An arginine-rich helix lies beside an exposed strand and a glycine- and proline-rich loop on this bacterial ribonuclease P protein component. A binder here faces three kinds of chemistry at once: positive charge, backbone groups seeking hydrogen bonds, and nonpolar surface.

Target sequence: MRRRADFLALRQAQGCSTKSFLAVKRPRNDDDSTIRFGFTVTKKIGKAVRRNRIRRRLREAARAVGPGHGEPGCDYVLIARAAAADRGWSALLDDLRRALLSLARNPK

Starting nanobody: QWQLVESGGGLVQAGGSLRLSCTASGRIFNLVAEGWYRQTAGNEREWVAYIYAGGSTNYADSVKGRFTISRDNAKNTVYLQMNSLKPEDTAVYYCAAVTELPKNENYLTLKLSWGQGTPVTVSS

Folding the sequences together gives this model.
Amino acid sequence: MRRRADFLALRQAQGCSTKSFLAVKRPRNDDDSTIRFGFTVTKKIGKAVRRNRIRRRLREAARAVGPGHGEPGCDYVLIARAAAADRGWSALLDDLRRALLSLARNPK
Amino acid sequence: QWQLVESGGGLVQAGGSLRLSCTASGRIFNLVAEGWYRQTAGNEREWVAYIYAGGSTNYADSVKGRFTISRDNAKNTVYLQMNSLKPEDTAVYYCAAVTELPKNENYLTLKLSWGQGTPVTVSS
Repeated sequence: MRRRADFLALRQAQGCSTKSFLAVKRPRNDDDSTIRFGFTVTKKIGKAVRRNRIRRRLREAARAVGPGHGEPGCDYVLIARAAAADRGWSALLDDLRRALLSLARNPK
Repeated sequence: QWQLVESGGGLVQAGGSLRLSCTASGRIFNLVAEGWYRQTAGNEREWVAYIYAGGSTNYADSVKGRFTISRDNAKNTVYLQMNSLKPEDTAVYYCAAVTELPKNENYLTLKLSWGQGTPVTVSS
């Protein structure tokens, strides 16, 4: 995949979509057992203050859910949707739990 | 160089209770959570419960209402109280600590460190 638009379309087709974000799982082949979460919040979602709020909320959700549901040796990318800014906290955590469980069942 | 030491496993009849303990041998810096995982033969380790550094808790659906995780900060010890045990709870239970490795502002990196495991057998 060479272009950004093609990459984003493929990620959406190969990930788990929730109201708050699209989650994509990428196993690493580096013998590192850490769990890593990346956060993509594009400018089309809103102004910088809103994007920073979304990034902070997704990061804190990953801190809360990652220990129990993240797989060692895997990268996860959370591609934000606008709803992430105002999604109820419990609902955002539930979105992430379900996404990580779905991605574990479909490891590719 | 801290280590996690589990204890409290054993054989118990269905409906019974058991309390697992996990003691850290030293201070854990950048701690995000401590918790318990379990593994049955031929399967990957499955998350059971964790307690967040700030005190909040979370549980796998299969154990909600039956298991309680708690922390005694003075003893550097995390407990898993397991009530209403079922044969399906039979597994090796591993204590785990999750630490944050903040190497990049744009992502979160978590490291899991494991204990040796303590076997739990629930007979019918």

Numbering runs sequentially along each chain, without an antibody scheme. The nanobody's CDR3 pairs with the target strand at I35 and F37, while CDR2 and the framework meet the target around A64 to H69. All structures are models, and all binding effects are predicted from them rather than measured. Each candidate edits the baseline, the best nanobody so far, and only improvements carry forward.

## Candidate 1

The edits are S to R at position 56, which has no steady contact, and T to Y at position 109, which rests on target T34. Together they are predicted to stabilize the complex, giving a new baseline. Y109 spans target T34 and R36, while R56 grazes target A64. Broader coverage of the strand may help.

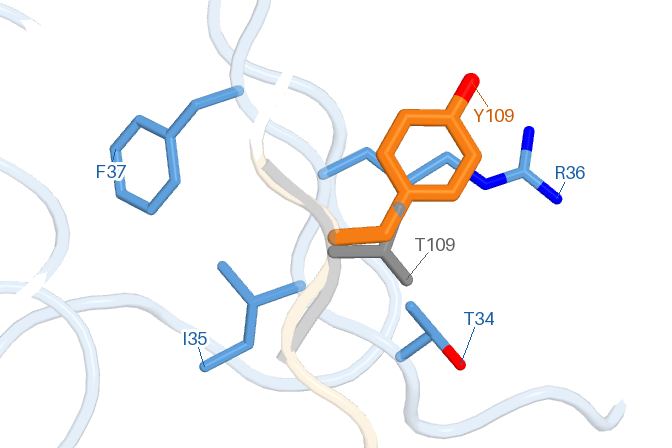
T to Y at position 109 beside target T34 and R36, with the old side chain gray, the new orange and the target blue. Here and below, any dashes link polar atoms that lie close in one sampled model; some don't hold up in repeat predictions, and the text doesn't count them.

## Candidate 2

Two strand-pairing residues change: L to N at position 108, nestled among target F37, F39, R59, A62 and R63, and L to I at position 110, against target G66 and P67. The pair is predicted to destabilize the complex severely. No reliable pose emerges, though burying a polar amide is plausibly costly.

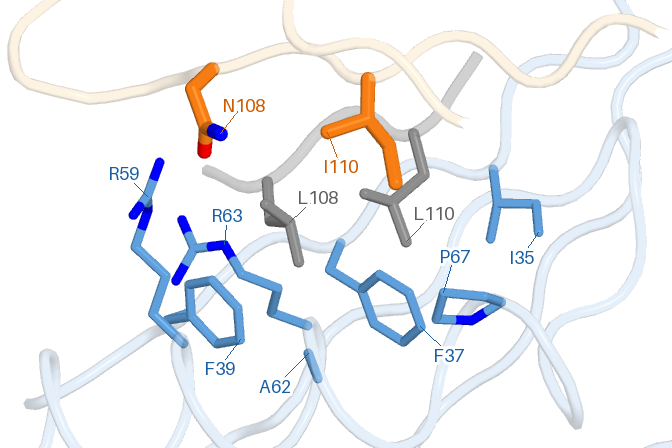
N108 and I110 superposed on the baseline pose, near target F37, F39 and P67.

## Candidate 3

N to T at position 104, which brushes target R59, accompanies Y to T at position 109, which covers target T34 and R36. This is predicted to destabilize the complex. T104 makes a backbone hydrogen bond to target R59, but T109 loses target R36, perhaps outweighing that gain.

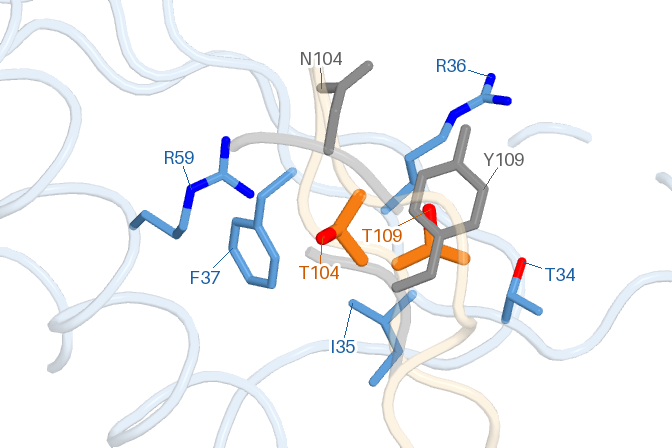
The edits to T104 and T109, with target T34, R36 and R59.

## Candidate 4

Here the edits are N to L at position 106, Y to H at position 107 and L to S at position 110. The old residues hydrogen-bond to target F39 and R55, to R59, and to I35, respectively. Strong destabilization is predicted. The pose shifts, L106 and H107 lose those bonds, and S110 keeps its backbone pairing but leaves target G66 and P67. Several anchors probably weaken together.

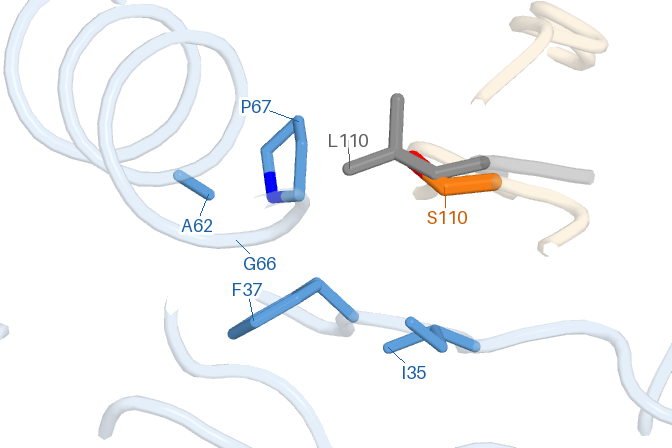
L to S at position 110, near target I35, G66 and P67.

## Candidate 5

N to E at position 58, just reaching target A64, joins L to I at position 112, against target I35 and P72. The combination is predicted to stabilize the complex and becomes the baseline. E58 hydrogen-bonds to target H69 and forms a salt bridge with target R97. Since I112 keeps leucine's contacts, the charge pair is the more evident explanation, though neither edit is isolated.

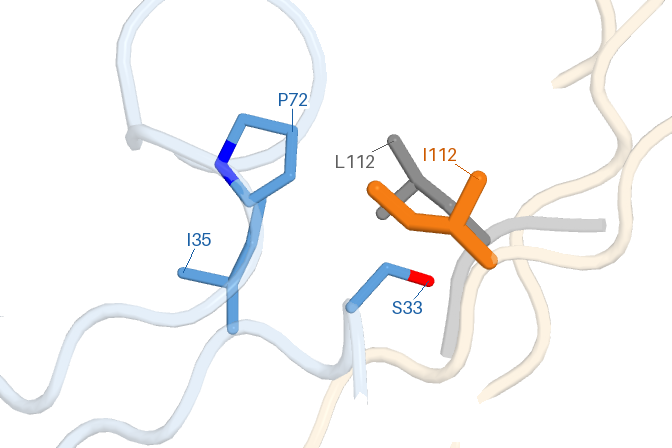
L to I at position 112, beside target S33, I35 and P72.

## Candidate 6

This candidate combines Y to I at position 50, Y to F at position 52 and K to S at position 103. Y50 lies on target P67 and G68, Y52 hydrogen-bonds to the target backbone at A64 and G68, and K103 lacks a steady partner. The edits are predicted to stabilize the complex, and all carry forward. I50 keeps the packing, F52 rests on target A64 and P67, and S103 hydrogen-bonds to target R59. The loop may prefer nonpolar cover, and removing lysine may ease repulsion.

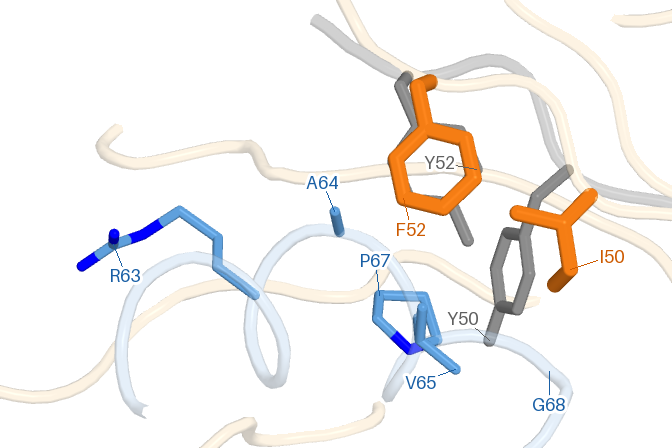
The edits to I50 and F52, facing target A64, P67 and G68.

## Candidate 7

E to Y at position 100 replaces a salt-bridge partner of target R59 and R63, and S to E at position 103 replaces another partner of R59. Predicted stability hardly moves. Y100 lies against target R63, and E103 skims target R59. Aromatic packing may compensate for the lost bridges.

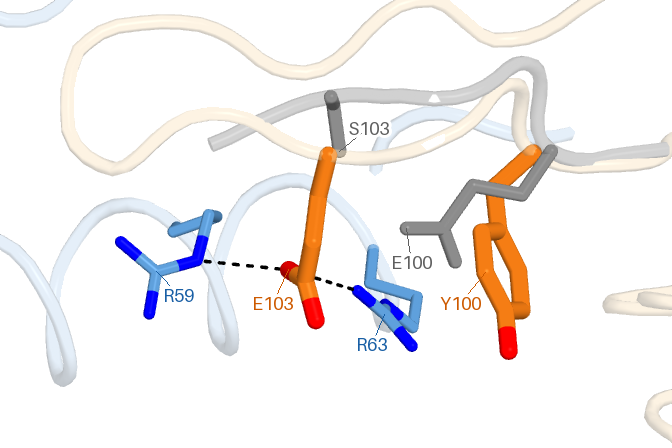
The edits to Y100 and E103, with target R59 and R63.

## Candidate 8

Three residues revert: F to Y at position 52 (on target A64 and P67), Y to T at position 109 (on target R36) and I to L at position 112 (on target I35 and P72). They are predicted to destabilize the complex greatly. Y52 bonds to the backbone of target A64 and T109 adds target T34, but binder L112 and Y37 both leave target P72, suggesting looser packing along that edge.

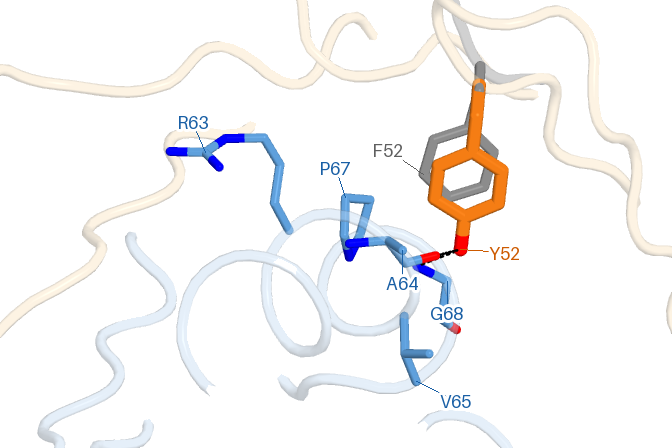
F to Y at position 52, beside target A64 and P67.

## Candidate 9

N to S at position 106, bonded to target F39 and R55, comes with Y to F at position 109, on target R36. The complex is predicted to be about as stable. S106 loses the R55 bond but keeps its backbone pairing, and F109 still covers target R36. Both removed polar groups seem dispensable.

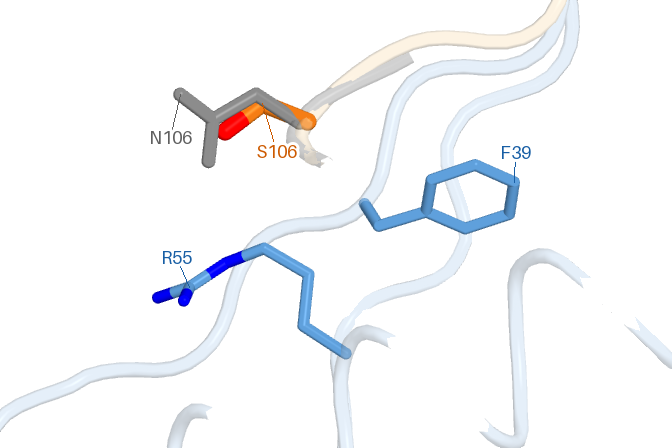
N to S at position 106, with target F39 and R55.

## Candidate 10

I to Y at position 50, over target P67 and G68, is paired with Y to T at position 109, against target R36. The prediction is a destabilized complex. Both positions retain their partners, yet binder Y37 loses target P72 and binder W114 loses target S33, so the cost may be indirect.

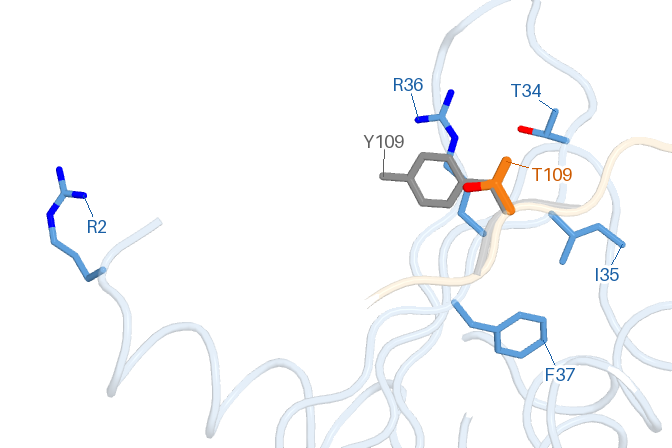
Y to T at position 109, along target T34 to F37.

## Candidate 11

The edits are E to L at position 58, partner of target H69 and R97, and L to Q at position 108, seated between the target's strand and helix. They are predicted to destabilize the complex sharply. In a shifted pose, L58 merely brushes target L93 and Q108 keeps only its backbone pairing. Each probably brings the wrong polarity to its site.

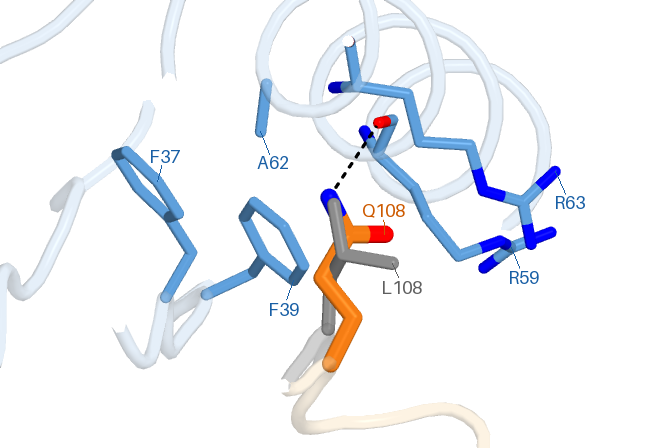
L to Q at position 108, among target F37, F39, R59, A62 and R63.

## Candidate 12

E to D at position 58 shortens the acid that reaches target H69 and R97, while Y to F at position 107 alters a residue whose backbone bonds to target R59. Little change in stability is predicted. D58 holds only H69, and F107 keeps its bond and meets target G38. The salt bridge thus appears nonessential.

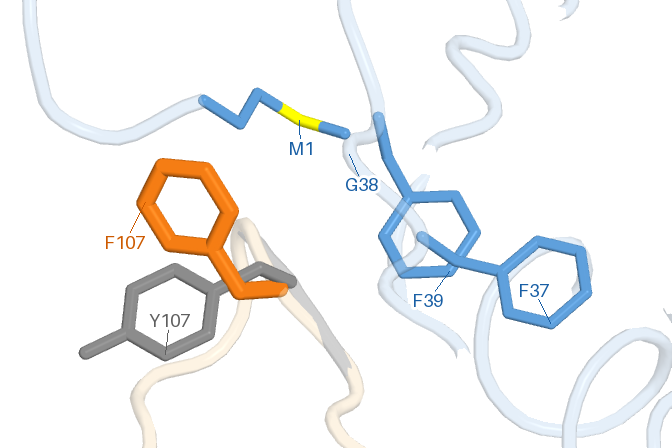
Y to F at position 107, near target F37, G38 and F39.

## Candidate 13

E to Y at position 105, on target R55, accompanies I to V at position 112, on target I35 and P72. These leave predicted stability essentially level. Both replacements preserve the packing, which presumably matters more than exact size or charge.

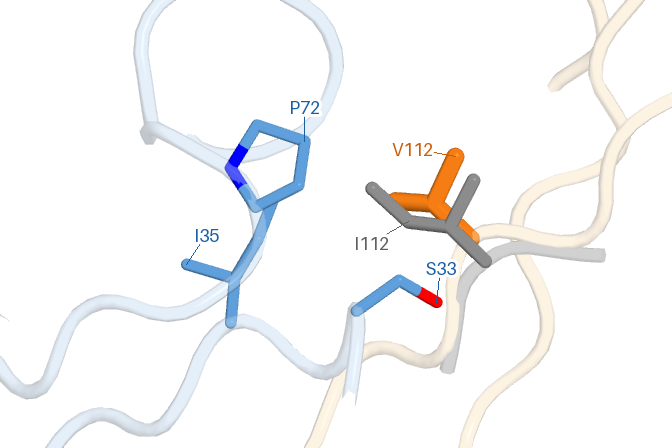
I to V at position 112, beside target S33, I35 and P72.

## Candidate 14

L to Q at position 101, grazing target T34, joins L to Y at position 110, on target G66 and P67. This pair is predicted to destabilize the complex. Q101 has no steady contact and Y110 meets target F37 and P67, while binder E100 and S103 lose their bonds to target R59. The larger ring may disturb how CDR3 sits.

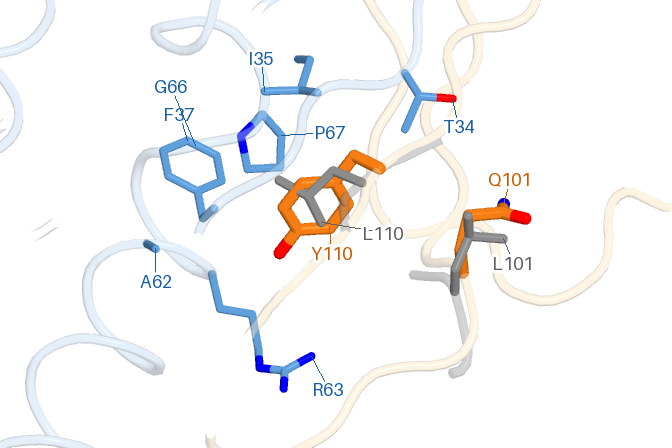
The edits to Q101 and Y110, with target T34, F37 and P67.

## Candidate 15

V to L at position 98, touching target P67, is combined with Y to A at position 109, touching target R36. The predicted effect is roughly neutral. L98 stays on the proline, while A109 only skims the strand. A ring at 109 looks optional, unless L98 compensates.

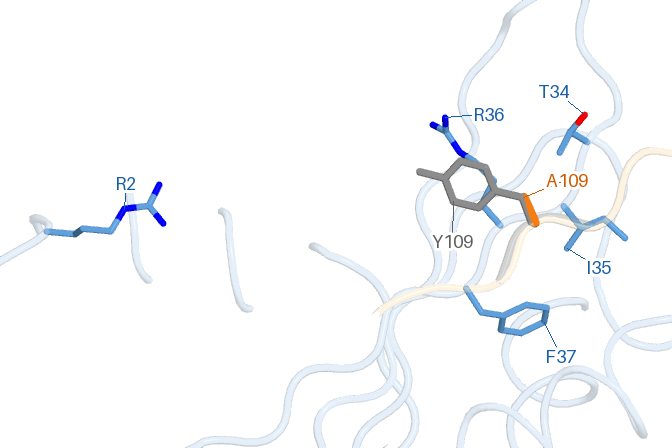
Y to A at position 109, along target T34 to F37.

## Candidate 16

F to Y at position 52, on target A64 and P67, comes with Y to T at position 109, on target R36. These two are predicted to destabilize the complex markedly, so the large loss in candidate 8 does not require L112. Y52 again bonds to target A64 and T109 adds target T34, while framework contacts with target S33 and P72 vanish. The hydroxyl may subtly change the seating.

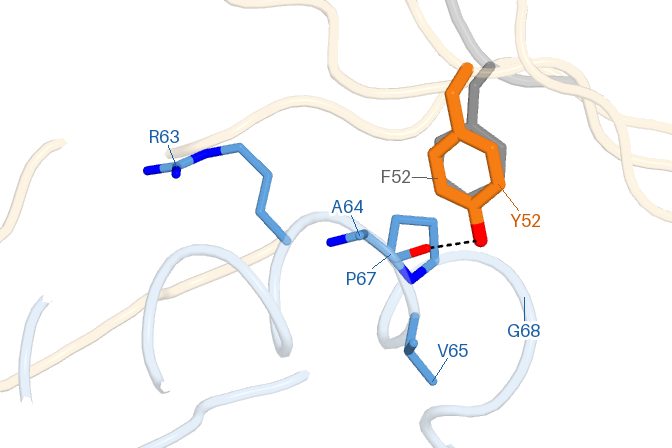
F to Y at position 52, facing target A64, P67 and G68.

## Candidate 17

I to F at position 50, over target P67 and G68, joins Y to V at position 107, whose backbone bonds to target R59. The complex is predicted to be neither appreciably stabilized nor destabilized. F50 keeps the packing and V107 makes only glancing contacts, suggesting latitude in shape at both sites.

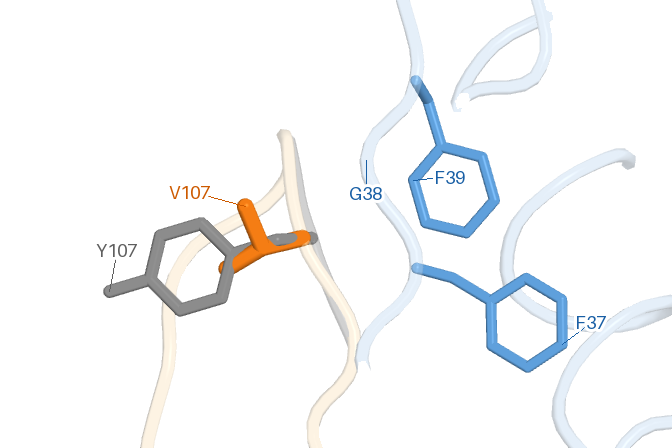
Y to V at position 107, near target F37, G38 and F39.

## Candidate 18

The edits are L to I at position 108, against target F39, R59, A62 and R63, and I to R at position 112, against target I35 and P72. A large destabilization is predicted. I108 loses target A62, and R112 trades packing for hydrogen bonds to the target backbone at P67 and G70. Altered branching, charge on a nonpolar patch, or both could be responsible.

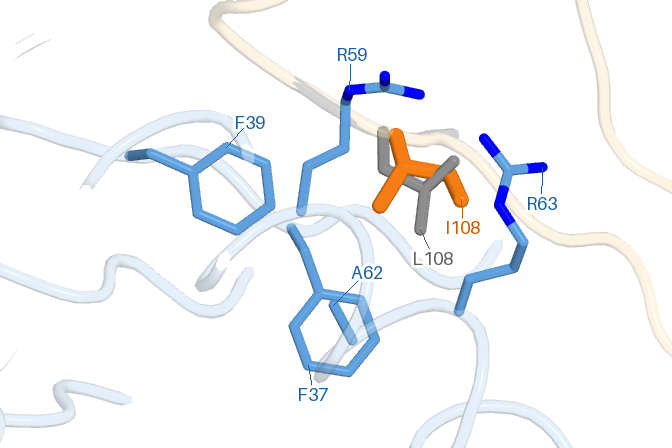
L to I at position 108, among target F37, F39, R59, A62 and R63.

## Candidate 19

F to Y at position 52 (on target A64 and P67) and Y to T at position 109 (on target R36) now accompany G to D at position 54, which has no steady contact. The set is predicted to destabilize the complex strongly. D54 finds no partner, and the framework losses echo candidate 16, probably through the shared edits.

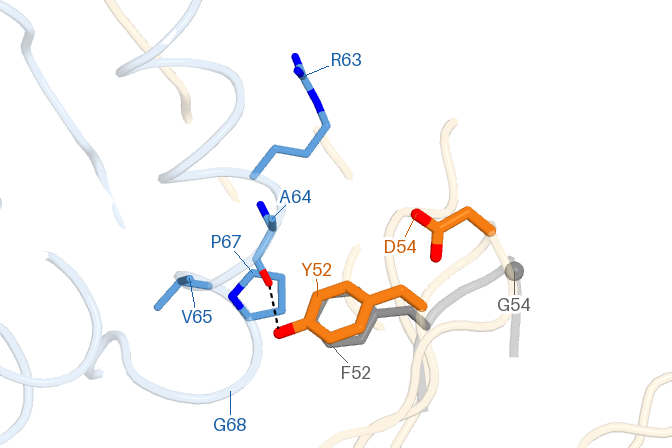
The edits to Y52 and D54, near target R63, A64 and P67.

## What this target wants

Candidate 6 is the best overall, with a confidently modelled interface and a complex predicted to be far more stable than the starting one. It carries R56, Y109, E58, I112, I50, F52 and S103.

Final sequence: QWQLVESGGGLVQAGGSLRLSCTASGRIFNLVAEGWYRQTAGNEREWVAIIFAGGRTEYADSVKGRFTISRDNAKNTVYLQMNSLKPEDTAVYYCAAVTELPSNENYLYLKISWGQGTPVTVSS

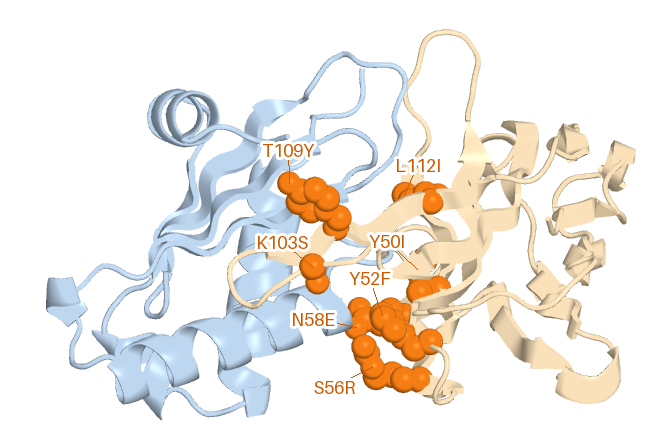
The final complex, with the target pale blue, the binder pale orange and the edited side chains as orange spheres.

The predictions favor a CDR3 whose backbone at 106, 108 and 110 pairs with target F39, F37 and I35, with leucine at 108 and 110 and a compact nonpolar residue, I or V, at 112. Around target P67 they favor F at binder position 52 and I or F at 50, with an acid at 58 reaching target H69. Binder positions 100, 103 and 105 to 107 allow some variety despite the nearby arginines.

They disfavor designs that replace either of those leucines, put arginine at 112, or restore T109, especially alongside Y52. Position 109 accommodates Y, F and A, and the contacts do not explain why threonine designs fare worse. Because the edits come in groups, these individual preferences remain inferences.